A histidine on a loop, right after a lysine and just before a pair of glycines, is the landmark of this site on a glyoxalase/bleomycin resistance protein/dioxygenase from Exiguobacterium. The binder is an antibody Fv. All structures here are models, and every effect on binding comes from computation rather than experiment.

Target: MKQIHHLCIQTTDYTASKTFYEHLGFELVQESPDFHSRAFNSWLKLGDFYIELQTNKVDETLTSYTKHTAGPVHFALYVDDLQAEVARLEQLGIPFLPKHGGNIYFVVDGHLSKLKAPEGTIIELRDTWTIKE

Starting design: VH: EVQLQESGPSLVKPSQTLSLTCSVTGDASASDYISWIRKFPGNKLEYMGYIDYDDETDYHPSLKSRISITRDTSKNQHYLQLSSVTTEDTATYYCANMVKDYWGEGTLVTVSA VL: DIVLTQSPATLSVTPGDSVSLSCRASQSIKSFLHWYQQKSHESPRLLIKYVKQRLSGIPSRFSGSGSGTDFTLSINSVETEDFGMYFCQQAYRSPLTFGGGTKLEIK

Computed backbone of the complex, before any changes:
């Protein structure tokens, strides 16, 4: 049996990134200061999925990836009530990437919203679970 | 304080290109998503299109062949061009960030011989 | 395109009256319906998004209801500042479309 366990995310602003993921419903379950030349390495949990959130190593400078970089573009969270979740996140001041006139827009067979985390990760919120064949 | 202001000619002849500028001041994030909306005589509103922070555009299908929305981030200006105008393009033109509900004052453009 | 039909075209009322403005969609737009106000010589102003989410600073006398194809903007006890045009706008699918508007005017 194989199962997706986690995604590792680097940040230069640990407090901002941690707070952002906690606003999305992730729960901090382990925080390790001074971890292998990083100021912090932490684990946050949502359901059976973890984020390993870590600062850059003290001697490293991170560069942002762009939409032209091959590799991960975003990850997605399914939400039962997309309008309510977006409204809640708007109240918290979370930055959105709007399209088609709003923070919630139609794509194919459902509605999406996209958020930008402090470290630059794009998170998609979606109201459809099943990918139609 | 965010302010949007439309500018450009108030009279355009048929078959010419209507060109308008939207100047954005205040919060820089307000210029990351700008739409153009027009209001016809008789109070009918039409969504024309947008340009986003990534310079992606989407246009109303009925205008797609003659509309162009662009921007210059160094000037915080957005531009609307509508080619081959007719008298049916007479309207008050607004630039707006409809997500944050910021609107310009609107500018009346009359298309007349 | 999704067509939004607003009725009535004009409502003549006295301050203190309560009114309802109708917006009907040509197909289901679920709850993706917004309401704008535009007073004379002013730009449009978003009042309510997603049927019933009142924006900050919008008086509680404004409320929205409906889903699917039939939507209502209600104004409980109209004030003199409320006169003007009211537009519904769908955000369900591109292209975004507006209704034809309802003019709320003093009787």
């Amino acid at each position: 049996m194989k199962q997706i366990h986690h995604l590792c995310i680097q940040t230069t602003d640990y407090t901002a990134s941690k707070t952002f993921y906690e606003h999305l419903g992730f729960e901090l379950v382990q925080e390790s200061p001074d971890f292998h030349s990083r100021a912090f390495n932490s684990w946050l949990k949502l359901g059976d999925f973890y984020i390993e959130l870590q600062t850059n190593k003290v001697d490293e400078t991170l560069t942002s990836y762009t939409k032209h970089t091959a590799g991960p573009v975003h990850f997605a969270l399914y939400v039962d009530d997309l309008q309510a979740e977006v409204a809640r996140l708007e109240q918290l001041g979370i930055p959105f990437l709007p399209k088609h006139g709003g923070n919630i827009y139609f794509v194919v067979d459902g509605h999406l919203s996209k958020l930008k985390a402090p470290e630059g990760t794009i998170i998609e919120l979606r109201d459809t679970w099943t990918i139609k064949e | 304080e965010v302010q949007l202001q439309e500018s450009g000619p108030s009279l355009v002849k048929p078959s010419q290109t209507l060109s308008l500028t939207c100047s954005v001041t205040g919060d820089a994030s307000a210029s990351d998503y700008i739409s153009w909306i027009r209001k016809f005589p008789g109070n009918k509103l039409e969504y024309m299109g947008y340009i986003d922070y990534d310079d992606e555009t989407d246009y109303h299908p009925s205008l797609k062949s003659r509309i162009s929305i662009t921007r210059d981030t160094s000037k915080n200006q957005h531009y609307l061009q509508l080619s081959s105008v007719t008298t049916e393009d007479t309207a008050t033109y607004y630039c707006a960030n409809m997500v944050k509900d910021y609107w310009g004052e609107g500018t009346l453009v009359t298309v007349s011989a | 395109d999704i067509v939004l039909t607003q009725s009535p075209a004009t409502l003549s009322v006295t301050p203190g009256d309560s009114v309802s403005l109708s917006c009907r969609a040509s197909q289901s737009i679920k709850s993706f319906l917004h309401w704008y106000q535009q007073k004379s010589h002013e730009s449009p102003r978003l009042l309510i998004k997603y049927v019933k989410q009142r924006l900050s600073g919008i008086p509680s006398r404004f409320s929205g209801s409906g889903s699917g194809t039939d939507f209502t903007l209600s104004i409980n006890s109209v004030e003199t500042e409320d006169f003007g045009m009211y537009f519904c706008q769908q955000a369900y699918r591109s292209p975004l479309t507006f209704g034809g508007g309802t003019k709320l005017e003093i009787k």

Numbering runs sequentially along each chain. Binder residues are marked heavy or light, and the rest belong to the target. Initially, the heavy chain holds the loop around His100, with heavy Tyr33 and Tyr50 against it and heavy Asp52 and Glu56 pairing with Lys99. The light chain covers Ile104, the strand residues Phe106 and His111, and a helix bearing Gln83 and Glu90.

## Design 1: light Y92F

Should the binder carry light Y92F, its predicted affinity holds steady. Light Tyr92 in CDR-L3 rests against His111 and hydrogen-bonds to it through its own backbone. Phenylalanine does the same, so the hydroxyl looks dispensable. The starting design stays.

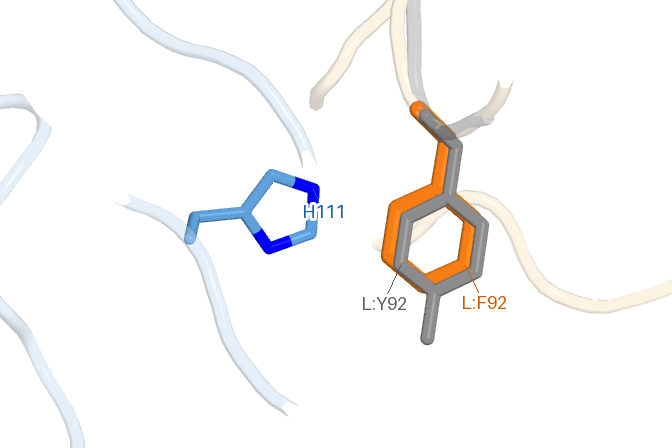
Light Y92F beside His111, with the old side chain gray, the new one orange and the target blue. Only one of the repeated predictions is pictured each time, with dashes for its possible hydrogen bonds; the text goes by what most predictions agree on, which may be fewer bonds.

## Design 2: light S31T

If light S31T is tested, it is expected to come out level with the starting design. Light Ser31 in CDR-L1 only grazes Gln83, whereas threonine hydrogen-bonds to it. Elsewhere, heavy Asp54 loses its salt bridge to Lys67, which may offset the gain. The substitution is not adopted here.

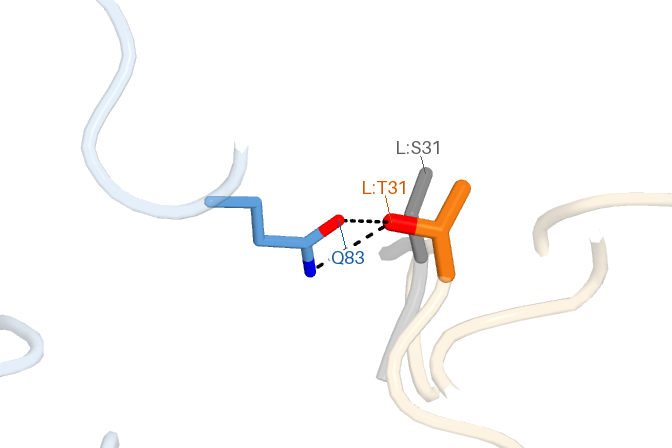
Light S31T next to Gln83.

## Design 3: light S31T + light S94T

The light S31T + light S94T variant is predicted to bind more strongly. Light Thr31 again bonds to Gln83, and in CDR-L3 the extra methyl of light Thr94 appears to turn a glancing contact with His100 into real packing. Since light S31T alone is neutral, the gain probably comes from light S94T or the combination. Both carry forward in the best design so far.

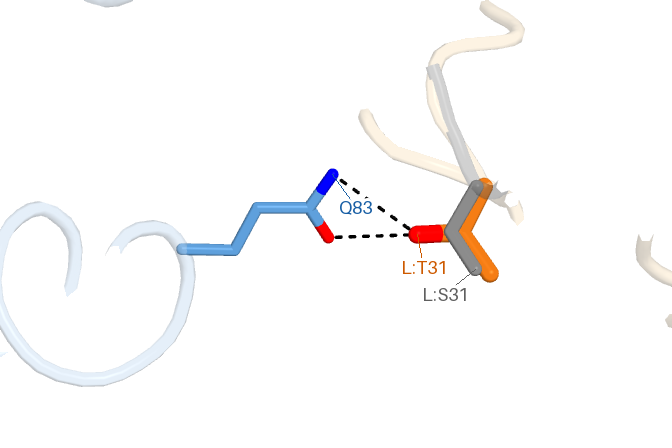
Light S31T and the target's Gln83.

## Design 4: heavy D58H + light R93P

Introduced together, heavy D58H + light R93P are a predicted setback for binding. Histidine at heavy 58 lies against His100 much as aspartate does. Proline at light 93 gives up the arginine's contact with Phe106, and neighboring light Tyr92 loses its backbone bond to His111. Proline's restricted backbone may be responsible, though neither substitution is tried alone.

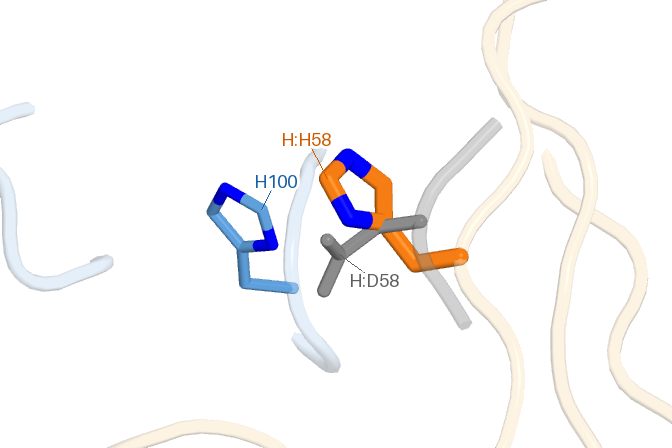
Heavy D58H beside His100.

## Design 5: heavy S31L + light T31A

With heavy S31L + light T31A, modelled affinity falls. Heavy 31 has no lasting target contact as either serine or leucine. Light Ala31, having no hydroxyl, loses the hydrogen bond and hardly reaches Gln83. That may contribute, but serine does about as well as threonine without that bond, so the contacts don't fully explain the drop.

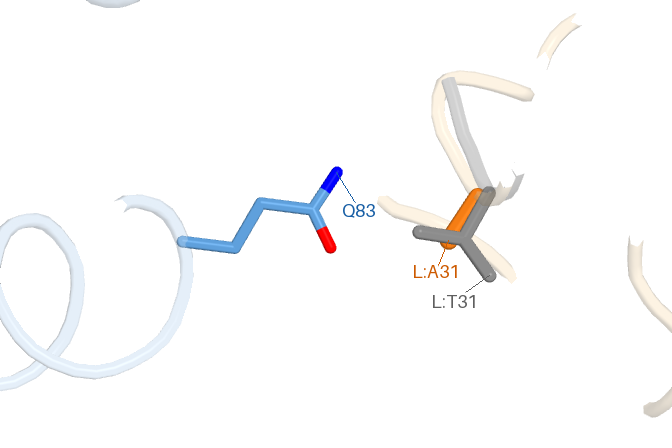
Light T31A near Gln83.

## Design 6: heavy Y33F + light T31M

Put to the test, heavy Y33F + light T31M is expected to trail the best design so far. Phenylalanine at heavy 33 in CDR-H1 still lies along the loop from Pro98 to Gly101, but cannot make tyrosine's bond to the Gly101 backbone. Light Met31 touches Gln83 without bonding to it.

Heavy Tyr50 also loses its Lys99 contact and His100 bond, and light Tyr92 its His111 bond. A new salt bridge from heavy Asp54 to Lys99 apparently cannot make up for these losses.

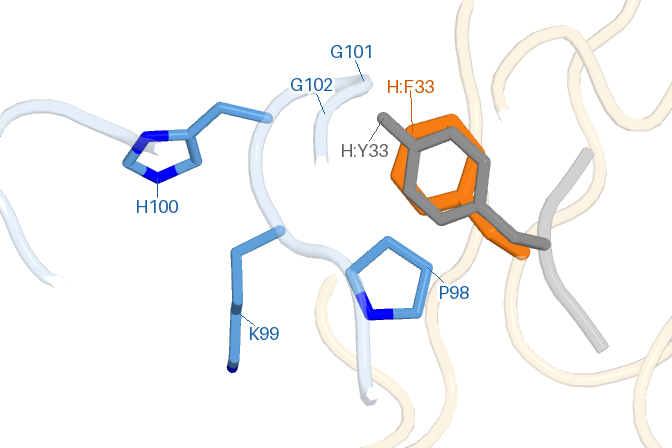
Heavy Y33F against the loop from Pro98 to Gly102.

## Design 7: heavy D52E + heavy E56D

The heavy D52E + heavy E56D variant is computed to bind less strongly. Both CDR-H2 acids keep their salt bridges to Lys99, but the longer heavy Glu52 now also presses against the lysine, and heavy Tyr33 loses contact with it. Charge is unchanged, so the reach of each acid seems to matter.

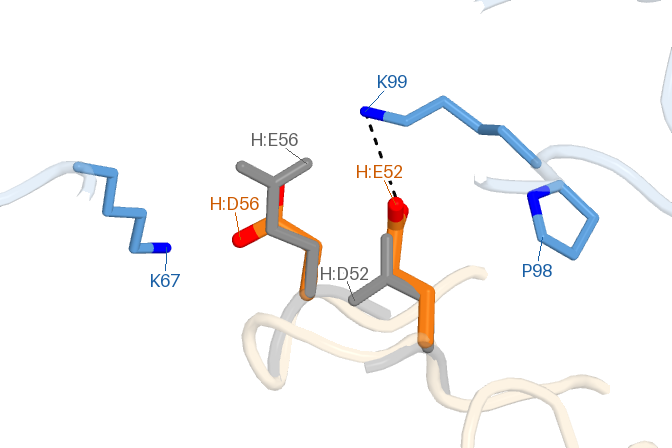
Heavy D52E + heavy E56D with Lys67, Pro98 and Lys99.

## Design 8: light T94L

In this binder, light T94L is a predicted step backward for binding. Leucine sits against His100 just as threonine does, so the contacts offer no clear explanation. A small, partly polar side chain may simply suit the histidine better than a bulky hydrophobic one.

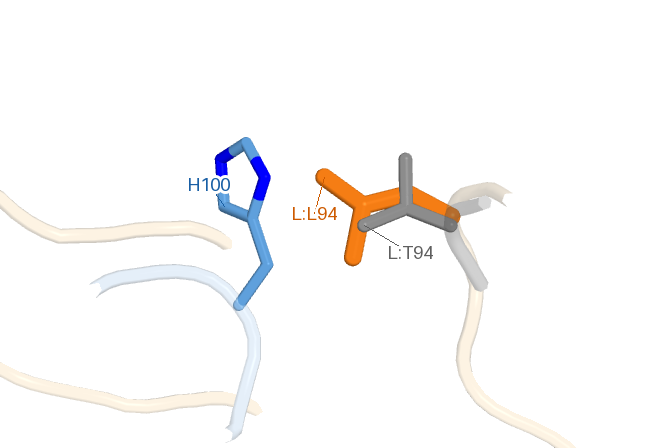
Light T94L beside His100.

## Design 9: light F32I

Should the binder carry light F32I, its predicted affinity falls sharply. The ring of light Phe32 in CDR-L1 covers Ile104 and His111, while isoleucine scarcely reaches either. Light Tyr92 picks up Phe106 but loses its backbone bond to His111. This patch seems to need a broad aromatic face, which a shorter, branched side chain cannot supply.

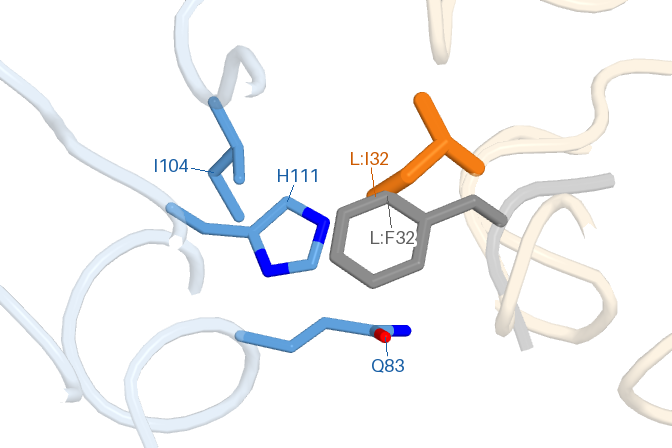
Light F32I with Gln83, Ile104 and His111.

## Design 10: light F32Y

If light F32Y is tested, it is expected to come out ahead of the best design so far. Tyrosine keeps the ring on Ile104 and His111 and extends the contact to Gln83. No new hydrogen bond appears, so wider coverage, with a polar tip near a polar residue, is the likely benefit. Light Tyr32 carries forward.

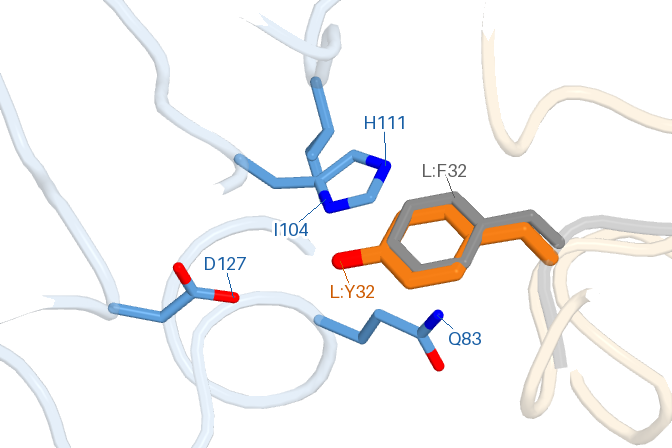
Light F32Y among Gln83, Ile104, His111 and Asp127.

## Design 11: heavy S35D + light R54L

The heavy S35D + light R54L variant is modelled as binding more strongly. Neither original residue holds a steady target contact. Heavy Asp35 now just brushes Gly101, and light Leu54 stays out of the interface.

Heavy Tyr33 gains a bond to the His100 backbone as heavy Tyr50 loses its own, and light Leu96 comes off Gly101. The benefit may be an indirect reseating of the loop, and it cannot be assigned to either substitution. Both carry forward.

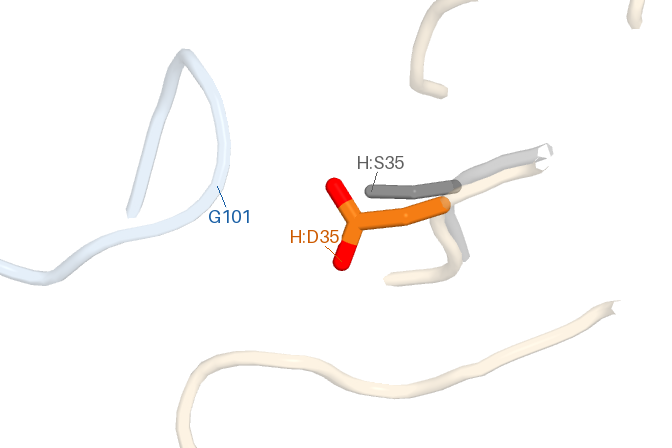
Heavy S35D near Gly101.

## Design 12: heavy Y33W + light A91G

Introduced into this binder, heavy Y33W + light A91G is a major predicted setback for binding. Tryptophan spreads along the loop from Pro98 to Gly101 but forfeits tyrosine's bonds to the His100 and Gly101 backbone. Light 91 only skims His111 either way. The lost bonds are the visible suspect, although glycine could also loosen CDR-L3.

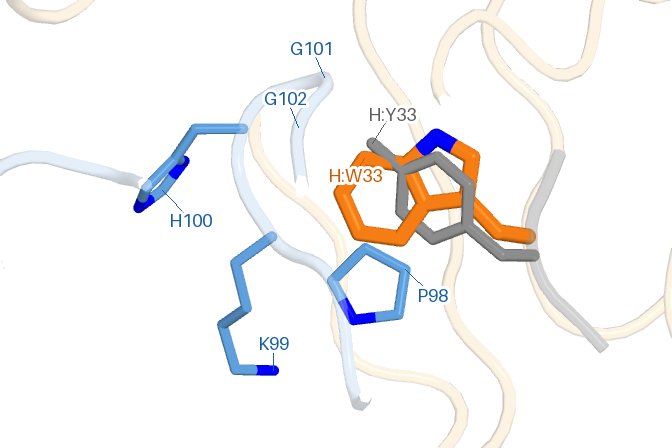
Heavy Y33W against the loop from Pro98 to Gly102.

## Design 13: heavy Y50R

With heavy Y50R, computed affinity drops steeply. Arginine keeps the tyrosine's contacts with Lys99 and His100 and even hydrogen-bonds to His100. However, heavy Tyr33 loses its Lys99 contact and its bond to the His100 backbone. A flexible, positive side chain beside Lys99 plausibly brings repulsion and unsettles the neighboring ring.

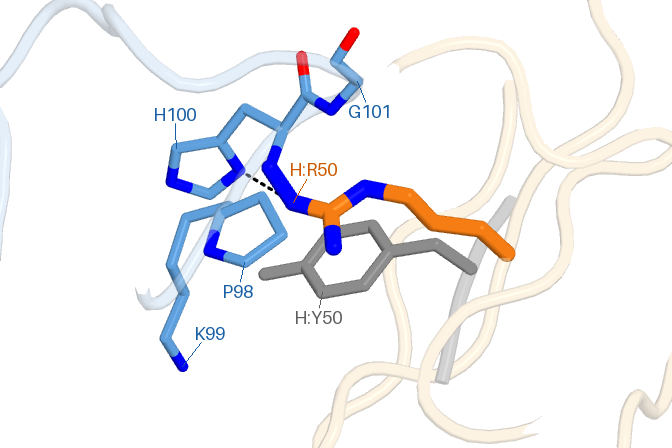
Heavy Y50R with Pro98, Lys99, His100 and Gly101.

## Design 14: heavy Y33F + light Y32F

If heavy Y33F + light Y32F is tested, it is expected to finish behind the best design so far. Heavy Phe33 shifts toward Leu97 and Pro98, abandoning tyrosine's backbone bonds, and light Phe32 no longer reaches Gln83.

Heavy Asp35 now bonds to the Gly101 backbone, heavy Tyr47 meets His100 and heavy Met98 meets Gly101, apparently without repaying the loss. Design 10 already favors tyrosine at light 32, so heavy Y33F cannot take all the blame.

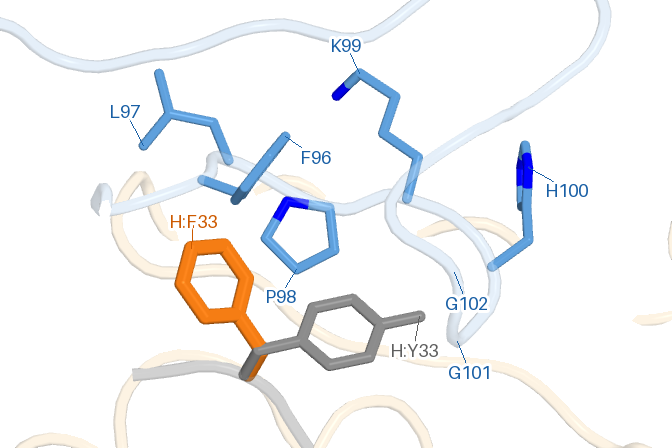
Heavy Y33F along the stretch from Phe96 to Gly102.

## Design 15: light T31S

The light T31S variant is predicted to bind about as strongly. By now light Thr31 bonds to Gln83 through its backbone as well as its side chain. Serine keeps just the backbone bond, suggesting that the side-chain bond adds little. Threonine stays.

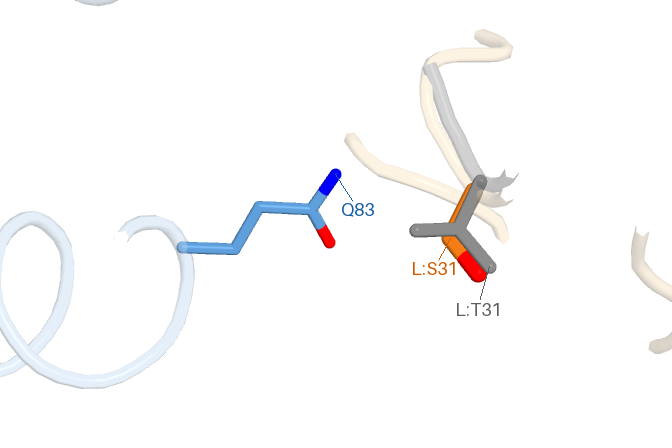
Light T31S beside Gln83.

## Design 16: light R93H

Introduced here, light R93H is a neutral change for predicted binding. Histidine rests on Phe106 as arginine does, so a flat group against that ring may matter more than a full positive charge. Arginine stays.

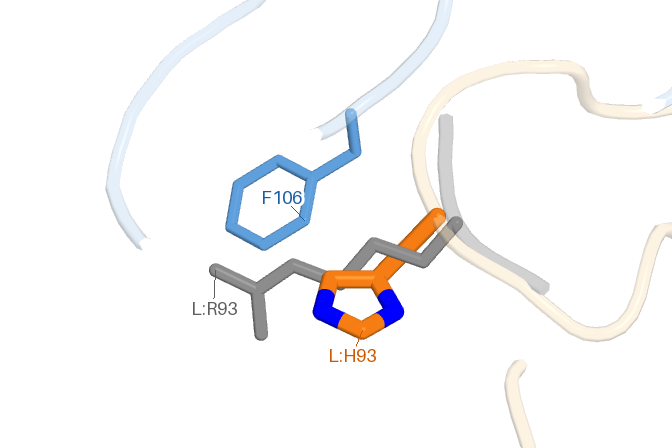
Light R93H against Phe106.

## What this target wants

The best overall is design 11, which carries heavy S35D and light S31T + F32Y + R54L + S94T. It is predicted to bind far better than the starting design, and its interface is modelled with confidence.

Final design: VH: EVQLQESGPSLVKPSQTLSLTCSVTGDASASDYIDWIRKFPGNKLEYMGYIDYDDETDYHPSLKSRISITRDTSKNQHYLQLSSVTTEDTATYYCANMVKDYWGEGTLVTVSA VL: DIVLTQSPATLSVTPGDSVSLSCRASQSIKTYLHWYQQKSHESPRLLIKYVKQLLSGIPSRFSGSGSGTDFTLSINSVETEDFGMYFCQQAYRTPLTFGGGTKLEIK

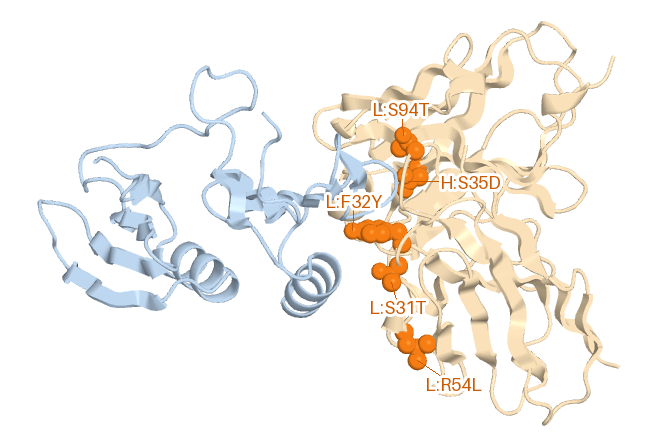
The final complex, with the target pale blue, the binder pale orange and side chains that differ from the start as orange spheres.

On the loop around His100, the predictions favor tyrosine at heavy 33, whose hydroxyl can reach the backbone, although its replacements are only ever tried alongside other substitutions. They also favor tyrosine at heavy 50, threonine at light 94, and heavy Asp52 and Glu56 at their original lengths around Lys99. Heavy Asp35 and light Leu54 are supported only as a pair. Heavy Asp54 with Lys67 and light Lys49 with Glu90 add salt bridges at positions left untested.

Over Ile104 and His111, the models prefer an aromatic ring at light 32, ideally a tyrosine that also reaches Gln83. They accept serine or threonine at light 31, tyrosine or phenylalanine at light 92, and arginine or histidine at light 93.

The clearest things to avoid, going by the predictions, are isoleucine at light 32, arginine at heavy 50, and heavy Trp33 combined with light Gly91. Leucine at light 94, swapping the acids at heavy 52 and 56, and light Pro93 combined with heavy His58 are also disfavored.